Designing a minibinder against a Parachlamydiales DUF302 protein

The target is a DUF302 domain-containing protein from Parachlamydiales.

Target sequence: MNDSLIVYESPYSVLETTDRIKEVLKKKSIKLFTLIDHSVEAKDNGLDLNEEKLLIFGDPKVGTYLMQENPEIGLELPLKILIWGENGKTRIAHQNLNALKNRYNIVTHAKILENMSLGLPQLITHSLK

Starting binder sequence: NMTKEEYEAEYNSLSAQIEAAEKKQPEELGLDPDVFPIAMSDELLKLMDKQGKLTVRYKKQQQ

Predicted complex (target, then binder):
């Protein structure tokens, strides 16, 4: 497995952390495609899971440039942030987007991936202020 | 076919335009100046596309 996961700790609950990130996405006009609530899905099937939520978001125009260059990168898009509870702590994770350049041979649009890679950590740290 | 000098001039011109577009994005998109936008402006995306295509075209010319 590629160790391309970047992890943060939040001082807030999973629910509050999720709401803070959603508010930043909304204020910055970044499209939230969907939220998948893994713990609710588990409960609906009679299973137990600590709180875990997945935010799927991004800009279709940005993704289109990348997929025009290599359609296989569409497997990695849109962007995702995972938020979960672990031993009384709240964790946040996303993938390292710079790693995708070599994996998918992105050359023409490498700067787009580099820009996304810088922006995603900043979005998360801003949401926790 | 373009010379190395012509390529570098156009590349550097595009780089300056990209830097200018990046500085405008936080204000245009209502973002904190210290936050790079994940949803880039149309201008920035078009400039990055143009510069990437320029580099690929020049490298193919060298082969």
């Amino acid at each position: 497995m590629n160790d391309s996961l970047i992890v943060y700790e939040s001082p807030y609950s999973v629910l509050e952390t999720t709401d803070r990130i959603k508010e930043v996405l909304k204020k910055k006009s970044i499209k939230l495609f969907t939220l998948i609530d893994h713990s609710v899905e588990a409960k609906d099937n009679g299973l137990d899971l600590n709180e875990e939520k997945l935010l799927i978001f991004g800009d279709p125009k940005v993704g289109t440039y990348l997929m025009q260059e290599n359609p296989e990168i569409g497997l990695e898009l849109p962007l995702k942030i995972l938020i979960w509870g672990e031993n009384g702590k709240t964790r946040i994770a996303h993938q390292n987007l710079n790693a995708l350049k070599n994996r998918y041979n992105i050359v023409t649009h490498a700067k787009i991936l580099e820009n996304m890679s810088l922006g995603l950590p900043q979005l998360i740290t801003h949401s926790l202020k | 076919n373009m010379t190395k000098e012509e390529y570098e001039a156009e590349y550097n011109s595009l780089s300056a335009q990209i830097e200018a577009a990046e500085k405008k994005q936080p204000e245009e998109l209502g973002l904190d100046p210290d936050v790079f936008p994940i949803a880039m402006s149309d201008e920035l995306l078009k400039l990055m596309d143009k510069q990437g295509k320029l580099t690929v075209r020049y490298k193919k010319q060298q082969q």

However plausible they look, the structures and binding effects described here are computed, not measured.

The first variant makes two mutations in the binder, p.Leu45Tyr and p.Gly52Leu, both in helix 2. Leu45 nestles among the target's Lys61, Val62, Tyr65 and Ile112, while Gly52 just grazes its Thr108. Predicted binding is far weaker, so the starting design remains the running best. No reliable bound arrangement emerges. Both mutations add bulk, which suggests crowding, though either could be responsible.

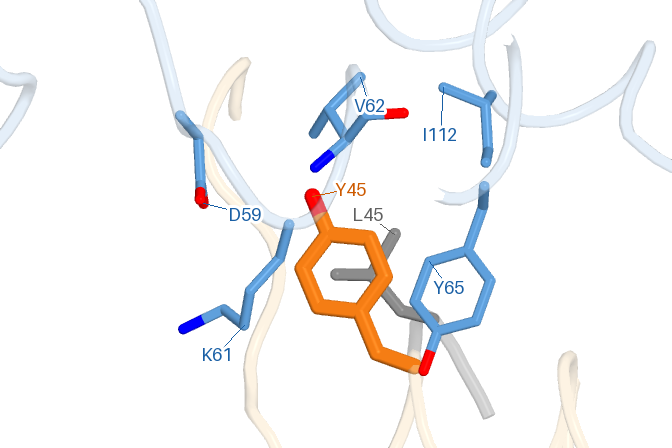
Binder mutation p.Leu45Tyr, with the old side chain in gray, the new one in orange, and target Lys61, Val62, Tyr65 and Ile112 in blue. Here and below, any dashes link polar atoms that lie close in one sampled model; the text goes by what most predictions agree on, which may be fewer bonds.

In the binder's loop, p.Phe36Lys replaces a residue that rests against target Gln122 and hydrogen-bonds to it through the backbone. This variant is a better predicted binder and becomes the running best. Lys36 keeps the backbone bond and lies against target Asn115 and Leu118. Elsewhere, binder Glu22 bonds to target Asn115, and binder Met40 gains backbone hydrogen bonds to target Asp59 and Lys61, although binder Asp42 loses its packing against that lysine. A flexible chain may let the loop settle more comfortably than a rigid ring does.

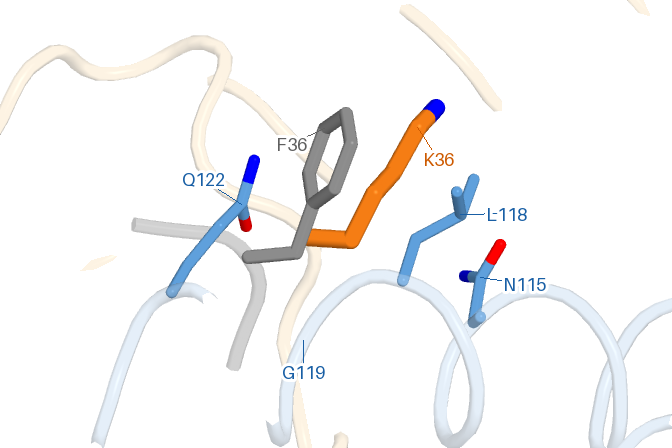
Binder mutation p.Phe36Lys beside target Asn115, Leu118, Gly119 and Gln122.

Next come p.Glu22Met in helix 1 and p.Val35Ala in the loop. Glu22 hydrogen-bonds to target Asn115, and Val35 leans on target Gln122. The pair is predicted to be advantageous and is carried forward. Both new side chains only brush the target, but binder Tyr11 now hydrogen-bonds to target Lys111, and binder Pro37 meets target Asn115. The benefit may come from this rearrangement, and cannot be assigned to either mutation alone.

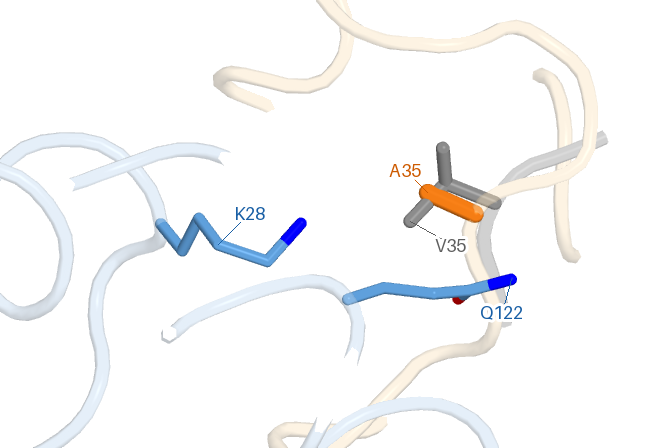
Binder mutation p.Val35Ala with target Lys28 and Gln122.

Another variant combines p.Met40Lys and p.Asp49Thr. Besides making its backbone bonds, loop residue Met40 sits against target Val62 and Ile112. Asp49, in helix 2, touches target Tyr65 and hydrogen-bonds to target His109. The variant is predicted to bind far worse and is dropped. It has no convincing placement on the target. A charge facing nonpolar side chains could be costly, and threonine may be too short to reach the histidine.

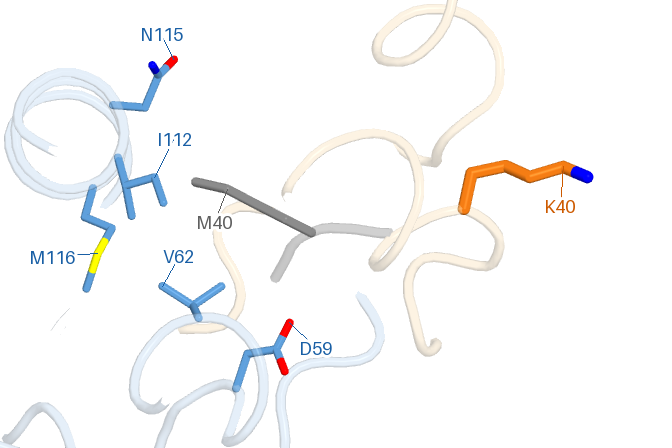
Binder mutation p.Met40Lys, overlaid on the earlier pose, with target Asp59, Val62, Ile112, Asn115 and Met116.

The mutations p.Glu27Met and p.Asp49Gly alter a helix 1 residue with no lasting target contact and, again, the partner of target Tyr65 and His109. The result is a much poorer predicted binder, and neither is kept. Its position on the target is uncertain. Glycine is the likelier culprit, since it removes an interacting side chain and tends to destabilize helices.

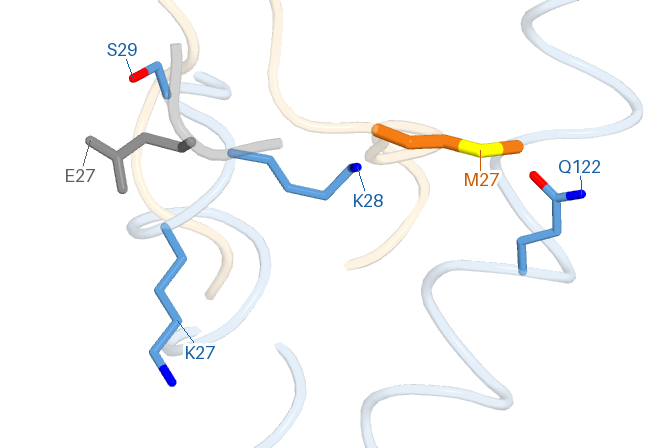
Binder mutation p.Glu27Met, overlaid on the earlier pose, with target Lys27, Lys28, Ser29 and Gln122.

On its own, p.Asp32Glu lengthens a loop residue that has no consistent target contact in the running best. Predicted binding is essentially unchanged, and Asp32 stays. The glutamate touches and hydrogen-bonds to target His126, but a bond that competes with water may bring little net gain.

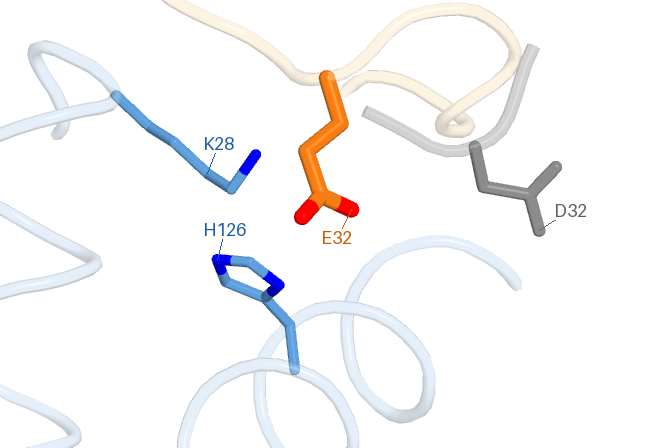
Binder mutation p.Asp32Glu with target Lys28 and His126, the old binder overlaid on the new pose.

The next variant pairs p.Glu27Ser with p.Leu45Phe. Glu27 has no regular partner, whereas Leu45 contacts target Lys61, Val62, Tyr65 and Ile112. Together they are predicted to be severely damaging and are discarded. The complex cannot be modelled with confidence. As with tyrosine, an aromatic ring may not fit the leucine's space, although neither ring is tested alone.

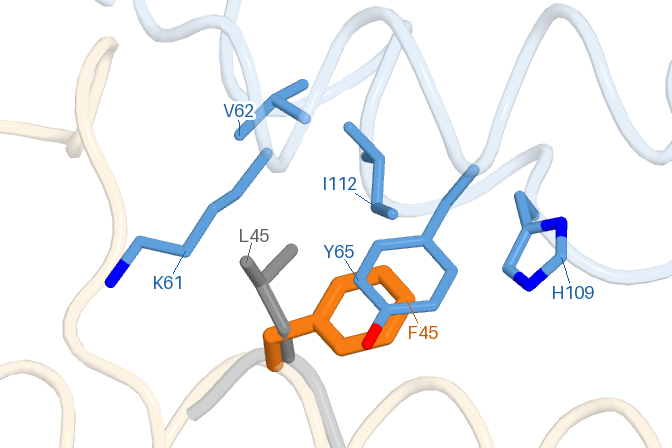
Binder mutation p.Leu45Phe among target Lys61, Val62, Tyr65, His109 and Ile112.

In helix 1, p.Tyr7Phe removes a hydroxyl from a residue that makes no sustained contact with the target. It is predicted to be tolerated, without improvement, so the running best stands. Phenylalanine finds no partner either, which probably explains the indifference.

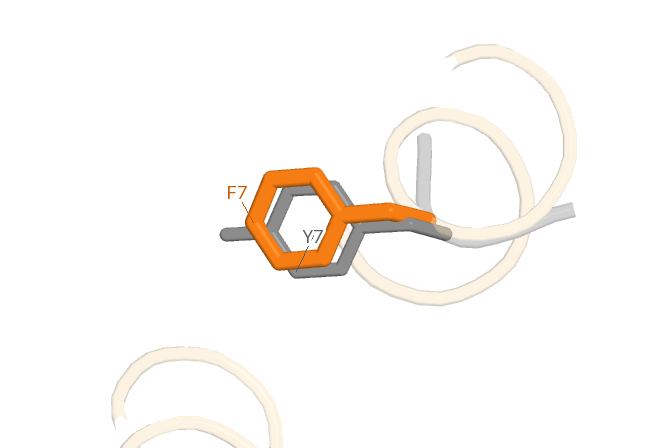
Binder mutation p.Tyr7Phe, with no target residue close enough to show.

Two acidic side chains arrive with p.Ile38Asp and p.Lys46Glu. Loop residue Ile38 lies against target Ile30, Gly119, Leu120 and Leu123, while Lys46 in helix 2 skims target Tyr65. Predicted binding is much weaker, and both are rejected. No dependable binding mode appears. Pressing a carboxylate into a hydrophobic patch would strip away its water, a likely cost, though the charge reversal at position 46 may contribute.

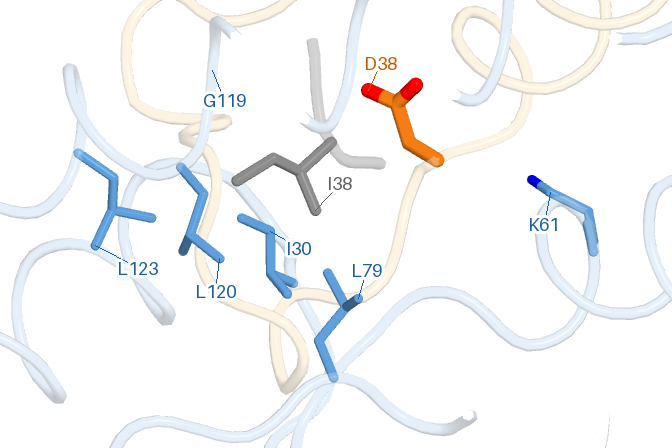
Binder mutation p.Ile38Asp, overlaid on the earlier pose, with target Ile30, Leu79, Gly119, Leu120 and Leu123.

With p.Glu8Leu, a helix 1 residue lacking any stable target contact becomes hydrophobic. The variant is predicted to bind about as well as the running best and is not adopted. Leu8 also stays out of the interface, so its chemistry seems to matter little.

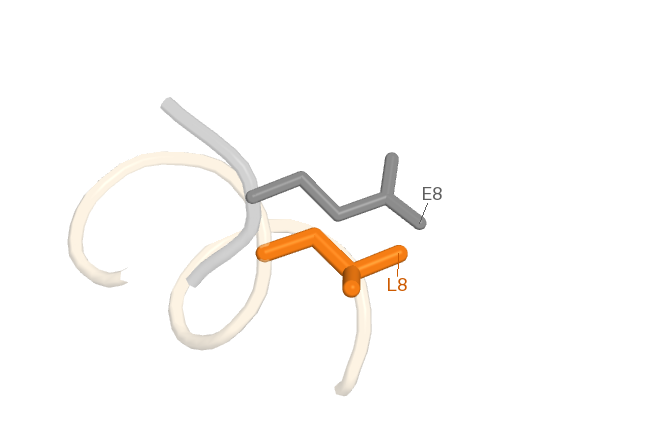
Binder mutation p.Glu8Leu, with no target residue in range.

Then p.Asp34Leu is joined by p.Asp49Gln. Loop residue Asp34 lightly touches target Gln122, and Asp49 engages target Tyr65 and His109. Predicted binding holds level, leaving the running best in place. Leu34 remains marginal, while Gln49 rests on both target rings and keeps the histidine hydrogen bond. Target Lys111 gains a contact with binder Met48 but loses its bond to binder Tyr11. Set beside threonine and glycine, glutamine suggests that reach and hydrogen bonding matter more than charge at position 49.

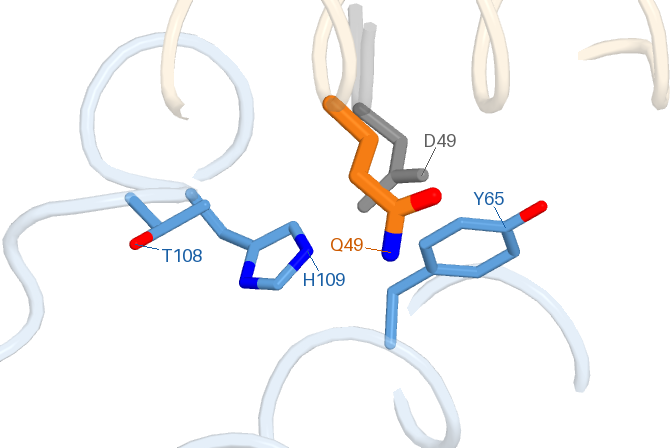
Binder mutation p.Asp49Gln with target Tyr65, Thr108 and His109.

Back in the loop, p.Ala35Thr changes a residue in glancing contact with target Lys28 and Gln122. The predicted effect is neutral, and alanine is retained. Threonine touches the same pair just as faintly, so its hydroxyl apparently adds nothing useful.

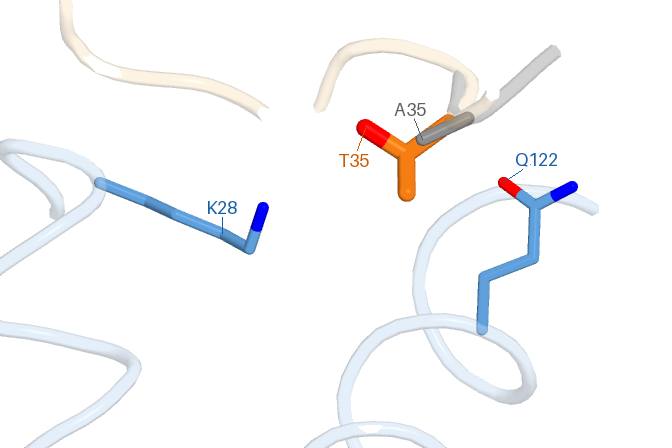
Binder mutation p.Ala35Thr near target Lys28 and Gln122.

The loop mutations p.Pro37Glu and p.Ala39Phe replace residues that contact target Asn115 and Asp59, respectively. This is a far poorer predicted binder and is set aside. Glu37 forms a salt bridge with target Lys28, but Phe39 finds no lasting partner. Binder Met40 loses its backbone bonds to target Asp59 and Lys61, and binder Leu31 leaves target Lys28. The loop seems to shift, at a cost that new packing by binder Met40 and Asp42 does not repay.

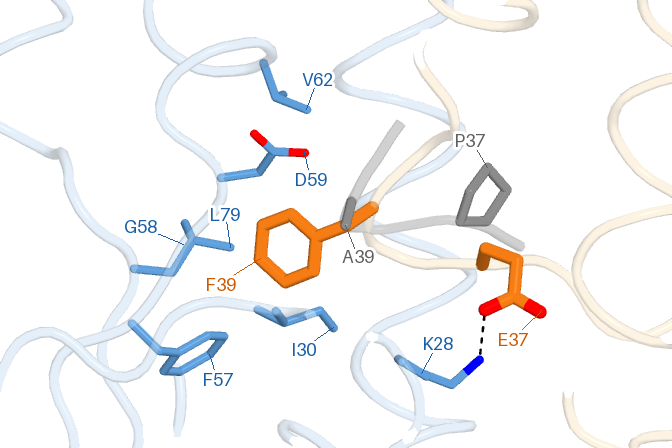
Binder mutations p.Pro37Glu and p.Ala39Phe with target Lys28, Ile30, Phe57, Asp59 and Val62.

In helix 1, p.Pro26Lys and p.Glu27Ala change neighbors that have no persistent target contact. Predicted binding is stronger, making this the running best. Neither new residue engages the target, but binder Leu29 now meets target Ser29, while binder Ile38 loses target Leu123. These contacts do not clearly explain the gain. Lysine and alanine both suit helices, so a steadier helix without the proline is one possibility.

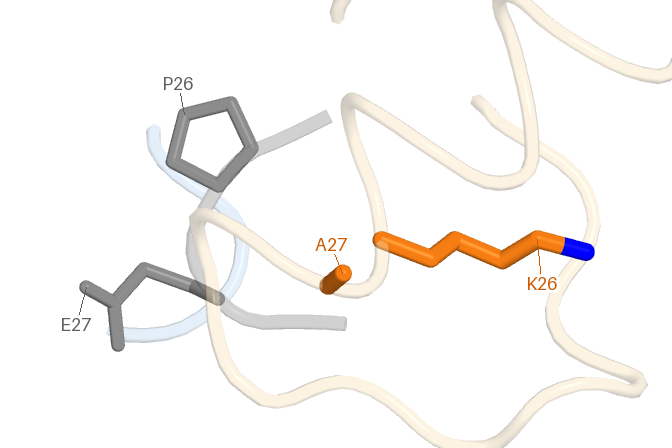
Binder mutations p.Pro26Lys and p.Glu27Ala, the old binder overlaid on the new pose, with no target residue near enough to draw.

The pair p.Ile38Phe and p.Leu45Glu follows. Ile38 sits on target Ile30, Gly119 and Leu120, and Leu45 on target Lys61, Val62, Tyr65 and Ile112. The variant is predicted to bind much worse and is not kept. No trustworthy complex is found. The ring may be too bulky, the glutamate may be ill suited to largely nonpolar surroundings, or both.

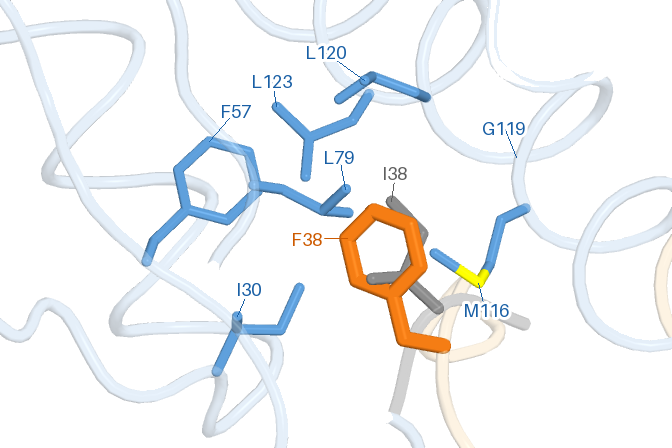
Binder mutation p.Ile38Phe with target Ile30, Phe57, Gly119, Leu120 and Leu123.

Two loop alanines grow with p.Ala35Leu and p.Ala39Lys. Ala35 grazes target Lys28 and Gln122, and Ala39 fits against target Ile30 and Asp59. The combination is predicted to be highly damaging, so both alanines stay. Leu35 presses more fully on the same partners, while Lys39 contacts target Ser29 instead. Binder Ile38 regains target Leu123, but binder Tyr11, Leu29 and Leu31 lose target Lys111, Ser29 and Lys27, respectively. Along with the phenylalanine variant, this hints that position 39 has little room.

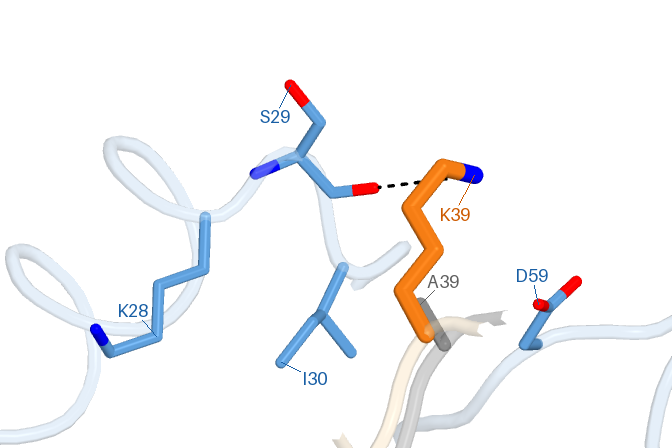
Binder mutation p.Ala39Lys with target Lys28, Ser29, Ile30 and Asp59.

The overall best design carries p.Glu22Met, p.Pro26Lys, p.Glu27Ala, p.Val35Ala and p.Phe36Lys. It is a far better predicted binder than the start, with a confidently modelled interface.

Final binder sequence: NMTKEEYEAEYNSLSAQIEAAMKKQKAELGLDPDAKPIAMSDELLKLMDKQGKLTVRYKKQQQ

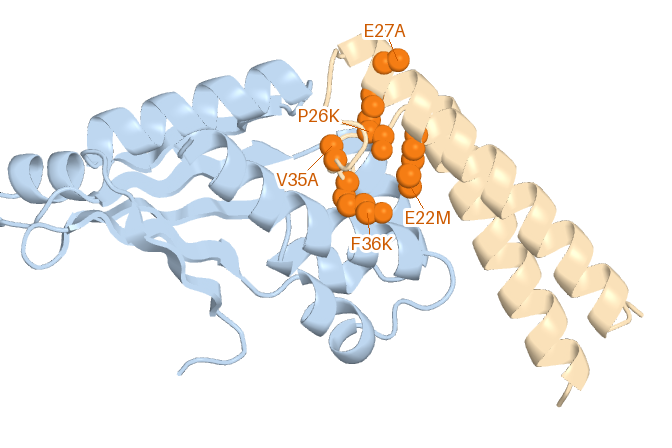
The whole final complex, with the target in pale blue, the binder in pale orange and side chains that differ from the start as orange spheres.

For this target, the predictions favor aliphatic side chains at the heart of the interface: binder Ile38 on target Ile30, Gly119 and Leu120, and binder Met40 and Leu45 on target Val62 and Ile112. Around them, they favor backbone hydrogen bonds from the binder's loop to target Asp59, Lys61 and Gln122, with lysine preferred over phenylalanine at binder position 36. Binder position 49 appears to need a polar group that reaches target His109, such as aspartate or glutamine, and helix-friendly residues at binder positions 26 and 27 may help indirectly.

In the binder, the predictions argue against charges at positions 38, 40 and 45, aromatic rings at 38 and 45, large residues at 39, and glycine or threonine at 49. Each of these warnings comes from paired mutations, so the blame on any single position remains an inference.